Researcher: The target is a protein adenylyltransferase from the DPANN group, possibly a single domain: MEINKKRIIEELKGKKDELKERGVKRIGLFGSYVKENQNKNSDIDFLVEFENVSADNFFGVFFLLERLFNKKIDLIEIKNLRNELKNVLKEAQYVQI

The starting binder is this nanobody: QVQLQESGGGLVQPGGSLRLSCAASGFTISDFDMYWVRQAPEKGLEWVSTIEPSGNTKYYKDSVKGRFTVSRDNAKNTLYLQMNSLKPEDAAQYYCATSDHRFGGPMYRGQGTQVTVSS

This is the structural model for those sequences.
Amino acid sequence: MEINKKRIIEELKGKKDELKERGVKRIGLFGSYVKENQNKNSDIDFLVEFENVSADNFFGVFFLLERLFNKKIDLIEIKNLRNELKNVLKEAQYVQI
Amino acid sequence: QVQLQESGGGLVQPGGSLRLSCAASGFTISDFDMYWVRQAPEKGLEWVSTIEPSGNTKYYKDSVKGRFTVSRDNAKNTLYLQMNSLKPEDAAQYYCATSDHRFGGPMYRGQGTQVTVSS
Repeated sequence: MEINKKRIIEELKGKKDELKERGVKRIGLFGSYVKENQNKNSDIDFLVEFENVSADNFFGVFFLLERLFNKKIDLIEIKNLRNELKNVLKEAQYVQI
Repeated sequence: QVQLQESGGGLVQPGGSLRLSCAASGFTISDFDMYWVRQAPEKGLEWVSTIEPSGNTKYYKDSVKGRFTVSRDNAKNTLYLQMNSLKPEDAAQYYCATSDHRFGGPMYRGQGTQVTVSS
């Protein structure tokens, strides 16, 4: 199954109800997939914002994304994004939940 | 190289107990949050428990709270999960896990150990 930016965004939109149930306010794609310069070994990089984050909902989303895309996932909660990575907020393509 | 090796799984009856172990190599666990996660055939992977570096602060999924106890022995570089009052819904492949950073980065998991609960 070929994975690209358009496919990732479509799959996220298809999972809005499940993401909302897990407390997600929005989820963003960044990194090589949003820039469309990924290769088959690229991790898929996501930003997530929760209403109230917990280990249960963070890992729930993490494992949902792993299952959905069958690739290595890097998931970053927005409130804990380090200062040197703040540019990602501007490059990310978001899906509102 | 980071390696995690789980053991202690097996077949038990409902209400039984098991103690899982996770031996870490290639890093010292003393500085890291450690996790237990599990995967049942009809469910995806799910978080079970977290223990902070000191071993004093522990978190549990609601469905296992009061029945499971996570612990760590930093001197032996080993993580444990004591599972009591086991239920059929606890049957799963159990993995220990850690990550570079609590808020991101890759997750490292072992091969897992199977817990089967049946009469």

How does it sit?

Modeller: Every complex here is a computed model, so structures and outcomes are predictions rather than measurements. Numbering is sequential along each chain, with no antibody scheme. The binder's Y35, V37, L45, W47 and M107 cover a hydrophobic helical patch of target A55, F59, F62 and F63. Binder K61 and R109 form salt bridges with target D56 and E66. In the CDR3 loop, the backbone of G105 hydrogen-bonds to D74 on a target strand.

Researcher: Its neighbour G104 grazes target D74, L75 and I76. Which direction does affinity move with G104→Y + G105→Y?

Modeller: Downward, in the prediction. No reliable pose emerges. Two aromatic rings may crowd the strand, but neither can be blamed alone.

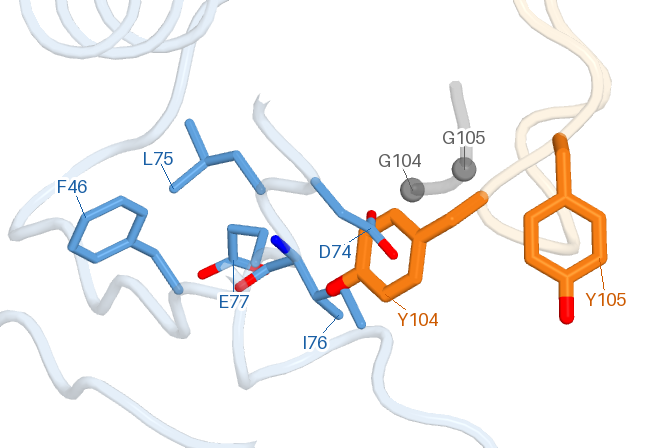
G104→Y + G105→Y laid onto the earlier pose, with old side chains gray, new ones orange, and target F46, D74, L75, I76 and E77 blue. Dashes in these pictures mark polar contacts in a single prediction; a bond that most other predictions lack is treated as absent in the text.

Researcher: Binder F103 lightly touches target L75, I76, E77 and N80. How does binding shift, if at all, with F103→S + G105→E?

Modeller: It is predicted to shift downward, again without a dependable pose. Losing the ring could matter, as could placing an acid near target D74.

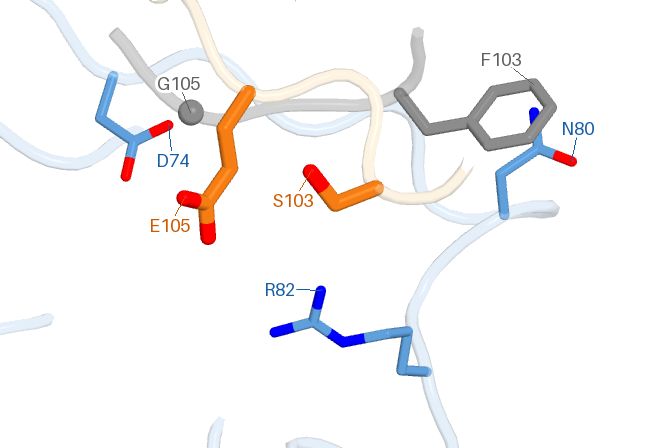
F103→S + G105→E laid onto the earlier pose, with target D74, N80 and R82.

Researcher: What happens when G105→K alone replaces the glycine bonded to target D74?

Modeller: Predicted affinity falls, and the pose is uncertain. Even a charge complementary to D74 fares poorly, suggesting a problem of size or backbone shape.

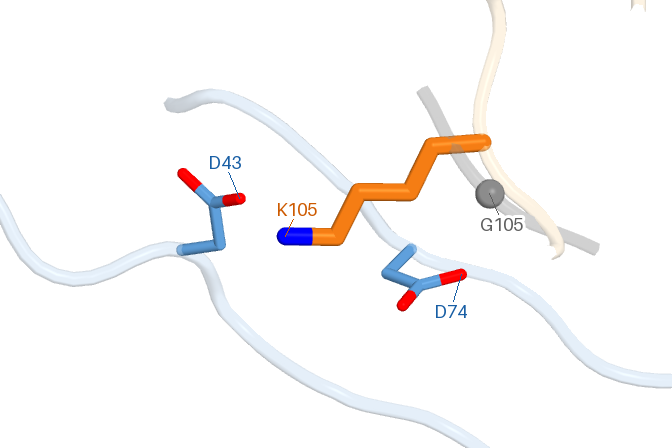
G105→K laid onto the earlier pose, with target D43 and D74.

Researcher: Which way does affinity move with G105→A at that same spot?

Modeller: Nowhere; the prediction stays about level, and the start remains the current lead. Alanine loses the D74 hydrogen bond and brushes target F62, I73 and L75. A methyl group seems tolerable.

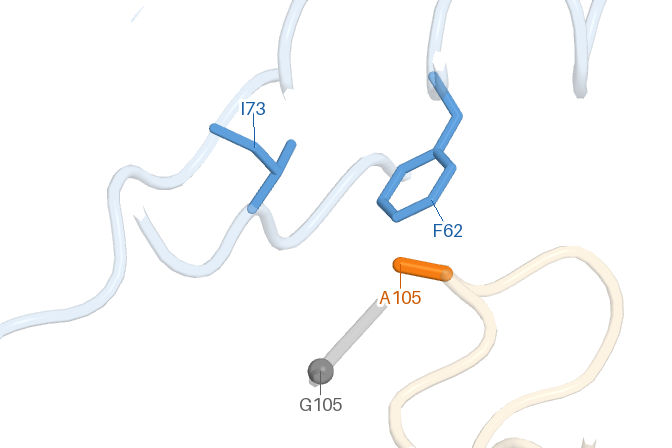
G105→A, with the old binder laid onto the new pose beside target F62 and I73.

Researcher: How does binding shift with F103→Y, given that ring's light contact around target I76 and N80?

Modeller: It shifts upward in the model, making this design the current lead. Y103 settles against I76 and N80. Tyrosine keeps the ring and adds a hydroxyl, which probably suits this partly polar surface.

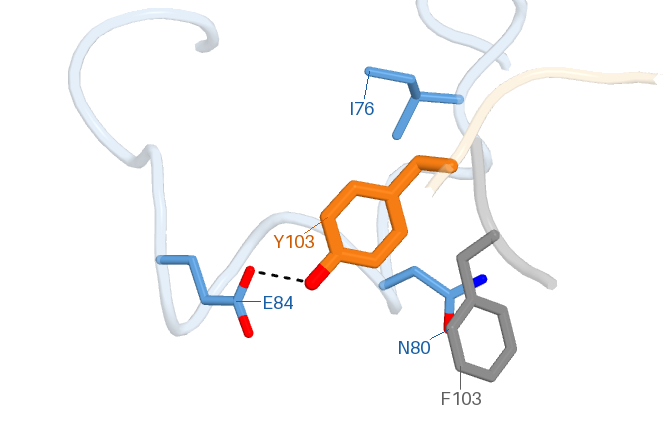
F103→Y with target I76, N80 and E84.

Researcher: In this lead, G105 skims target F62 and L75. What happens when it and the new tyrosine change, in Y103→N + G105→M?

Modeller: Predicted affinity falls steeply, with no trustworthy pose. Removing the ring and enlarging position 105 could both contribute.

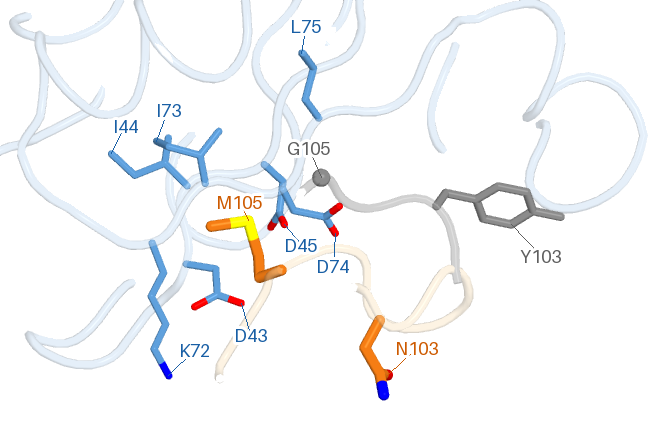
Y103→N + G105→M laid onto the earlier pose, with target D43 to D45 and K72 to L75.

Researcher: Binder R102 has no lasting target contact, and P106 grazes target F62. Which direction does affinity move with R102→S + P106→T?

Modeller: Upward, as computed, and both mutations join Y103 in the current lead. S102 brushes target N80, while T106 rests against target K72 and D74. Threonine may suit those charged neighbours or relax the backbone, though its effect isn't isolated.

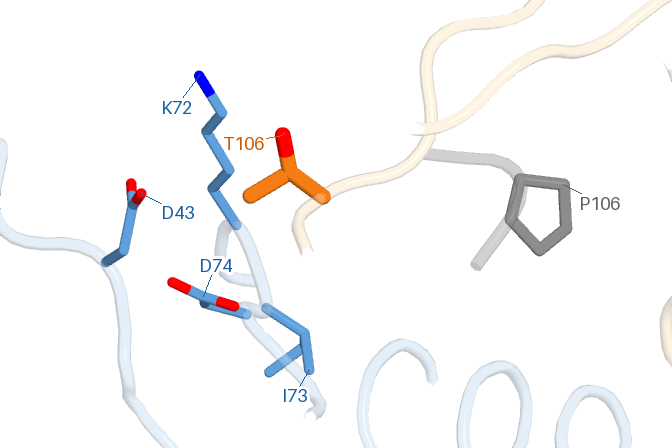
P106→T, with the old binder laid onto the new pose beside target D43, K72, I73 and D74.

Researcher: Binder M107 lies against target F59, F62 and F63. Does binding shift with M107→I?

Modeller: It is predicted to shift downward. Isoleucine keeps F59 and F62 but misses F63, while binder T106 trades packing on target D74 for a hydrogen bond to the I73 backbone. Methionine's longer, flexible chain probably spans the rings better.

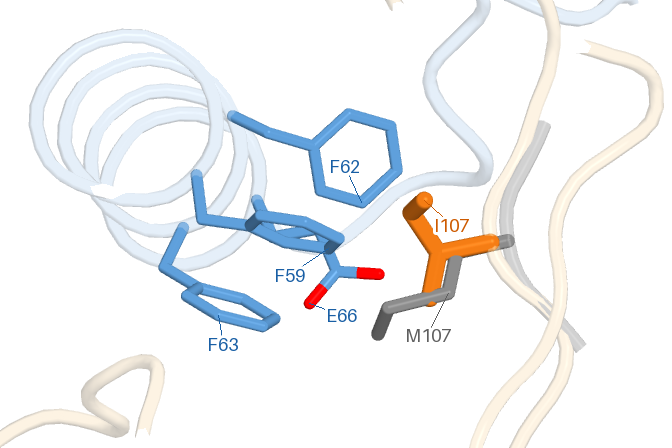
M107→I with target F59, F62, F63 and E66.

Researcher: Y35, in CDR1, sits on target F59, and binder Y108 just reaches target K72. What happens with Y35→W + Y108→R?

Modeller: Modelled affinity falls sharply, and no pose is convincing. Tryptophan may be too bulky beside F59, or arginine may repel K72.

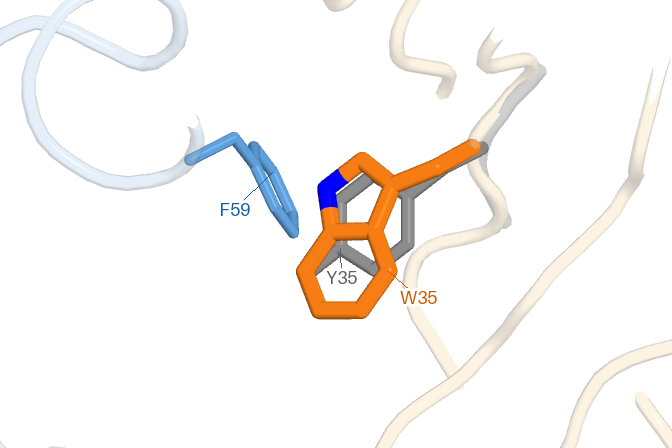
Y35→W laid onto the earlier pose, with target F59.

Researcher: Binder S99 makes no consistent target contact, and Y108 still skims target K72. Where does affinity move with S99→L + Y108→D?

Modeller: Far upward in the prediction, so both enter the current lead. L99 nestles against target F58 and F59, D108 has no stable contact, and binder Y103 gains packing on target N80. Leucine plausibly covers more of the aromatic patch, but aspartate's charge near K72 might also help.

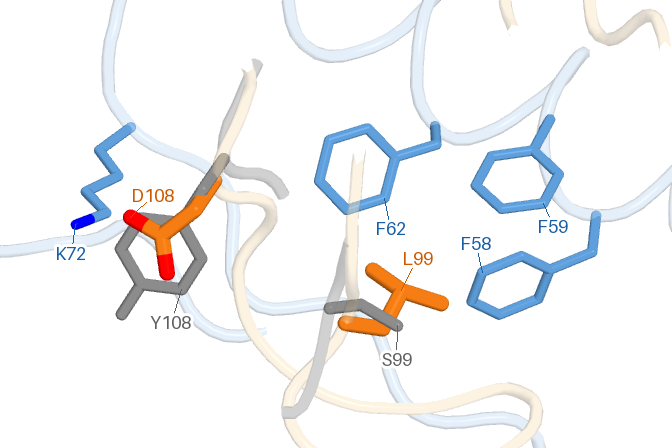
S99→L + Y108→D with target F58, F59, F62 and K72.

Researcher: How does binding shift when Y35→V replaces the ring lying on target F59?

Modeller: Downward, according to the model. Valine still meets F59, and binder D108 gains a salt bridge with target K72, so the contacts don't explain the drop. Perhaps valine buries less of F59.

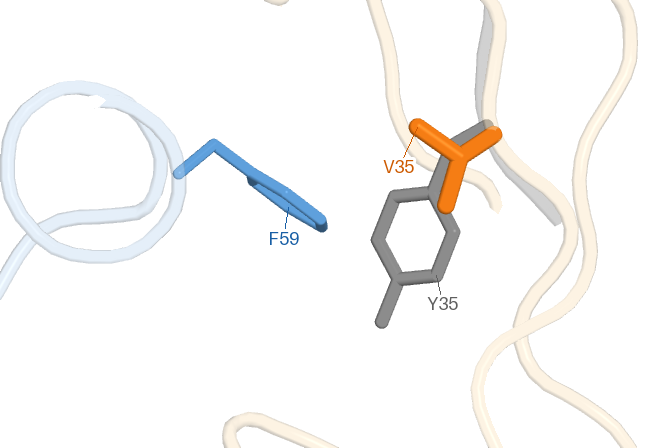
Y35→V with target F59.

Researcher: Binder G105 now shares a backbone-to-backbone hydrogen bond with target L75, and T106 lies on target K72 and D74. What happens with G105→K + T106→R?

Modeller: Expected affinity falls a long way. K105 keeps that bond and reaches target F58. R106 forms a salt bridge with target D43 but presses against the like-charged K72. Binder L99 loses F58, and Y103 loses its contacts with target V53 and S54. Crowding and repulsion may outweigh the new bridge.

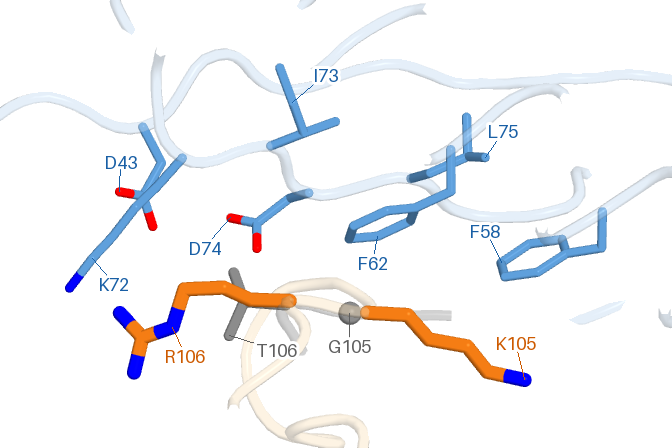
G105→K + T106→R with target D43, F58, F62 and K72 to L75.

Researcher: Which direction does affinity move with L99→H, where leucine covers target F58 and F59?

Modeller: Far downward, as predicted. Histidine only grazes those rings. Binder Y103 shifts onto target I76 and L85, giving up V53, S54 and a hydrogen bond to the A55 backbone. This single mutation suggests that a hydrophobic residue at 99 both covers the patch and steadies the loop.

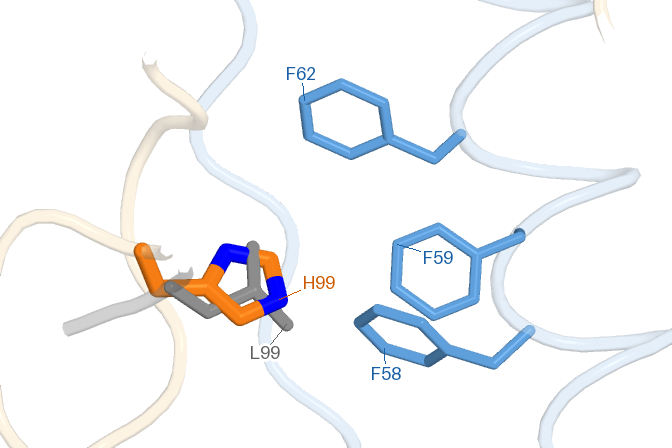
L99→H with target F58, F59 and F62.

Researcher: How does binding shift with G105→F, at the glycine paired with target L75?

Modeller: It shifts strongly downward in the model. F105 keeps the backbone pairing, hydrogen-bonds through its backbone to target D74, and contacts target F58 and L75. Yet binder L99 loses F58, and Y103 loses target V53 and S54. The ring apparently gains contacts at its neighbours' expense.

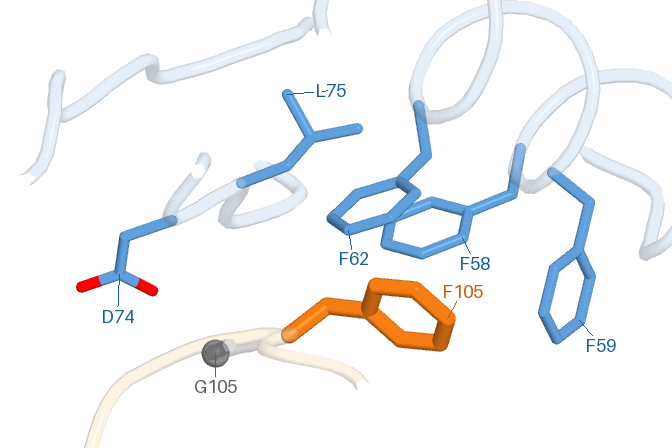
G105→F with target F58, F59, F62, D74 and L75.

Researcher: Beside that glycine, G104 brushes target F58, L75 and I76. What happens with G104→S + G105→S?

Modeller: Computed affinity falls heavily. S104 leans on target D74, and the S105 backbone bonds to D74 instead of L75. Binder D108 gains a salt bridge with target K72, but Y103 loses target V53, S54 and the A55 hydrogen bond. The loop may need a shape that glycines adopt most easily.

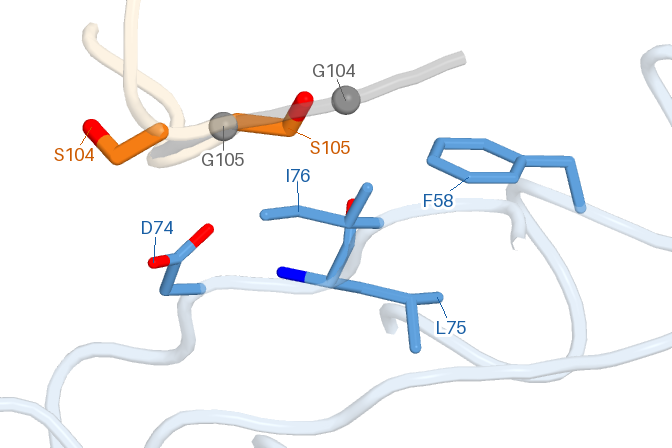
G104→S + G105→S with target F58, D74, L75 and I76.

Researcher: Binder S102 grazes target N80, and T106 rests on target K72 and D74. Which way does affinity move with S102→N + T106→W?

Modeller: Steeply downward, by prediction. N102 still grazes N80, while W106 contacts target D43 and K72 and leaves D74. Binder Y103 again loses target V53, S54 and the A55 bond. Tryptophan's bulk may displace the loop, though asparagine could contribute.

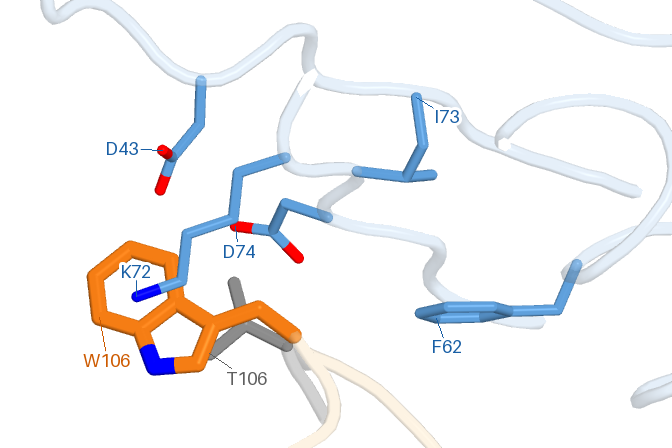
T106→W with target D43, F62, K72, I73 and D74.

Researcher: Which design ranks highest overall?

Modeller: The one carrying S99→L + R102→S + F103→Y + P106→T + Y108→D. Its interface is confidently modelled, and it is predicted to bind far better than the start. Its sequence is: QVQLQESGGGLVQPGGSLRLSCAASGFTISDFDMYWVRQAPEKGLEWVSTIEPSGNTKYYKDSVKGRFTVSRDNAKNTLYLQMNSLKPEDAAQYYCATLDHSYGGTMDRGQGTQVTVSS

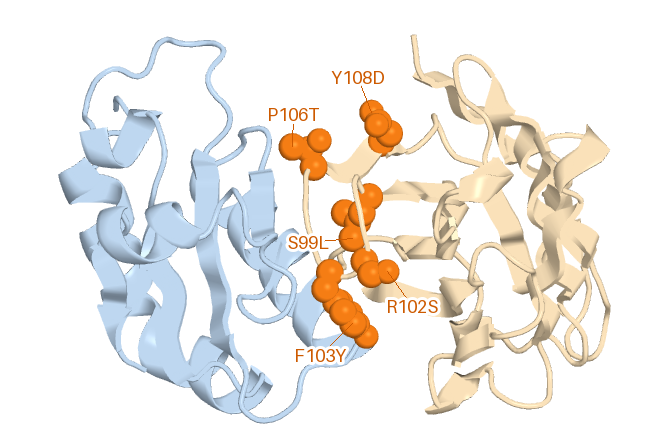
The whole final complex, with the target pale blue, the binder pale orange and side chains that differ from the start as orange spheres.

Researcher: What does this target want from a binder?

Modeller: The predictions favor hydrophobic cover over target F58, F59, F62 and F63. The binder supplies it with leucine at 99, flexible methionine at 107 and tyrosine at 35, backed by framework V37, L45 and W47, while R109 pairs with target E66.

They also favor a CDR3 lying close along the target strand. Tyrosine at 103 packs against target V53, S54, A55, F58 and N80, hydrogen-bonds to the A55 backbone, and pairs its own backbone with that of E77. Glycine at 105 pairs with target L75, and a compact threonine at 106 meets target K72 and D74. Binder S102, T106 and D108 arrive in paired mutations, so their individual worth is uncertain.

The predictions favor keeping both glycines at 104 and 105, with alanine at 105 merely neutral in the starting design. They disfavor histidine at 99, shorter branched residues at 35 and 107 and, less certainly, bulk at 106. An added contact or salt bridge seems to count for little when it pulls L99 or Y103 out of place.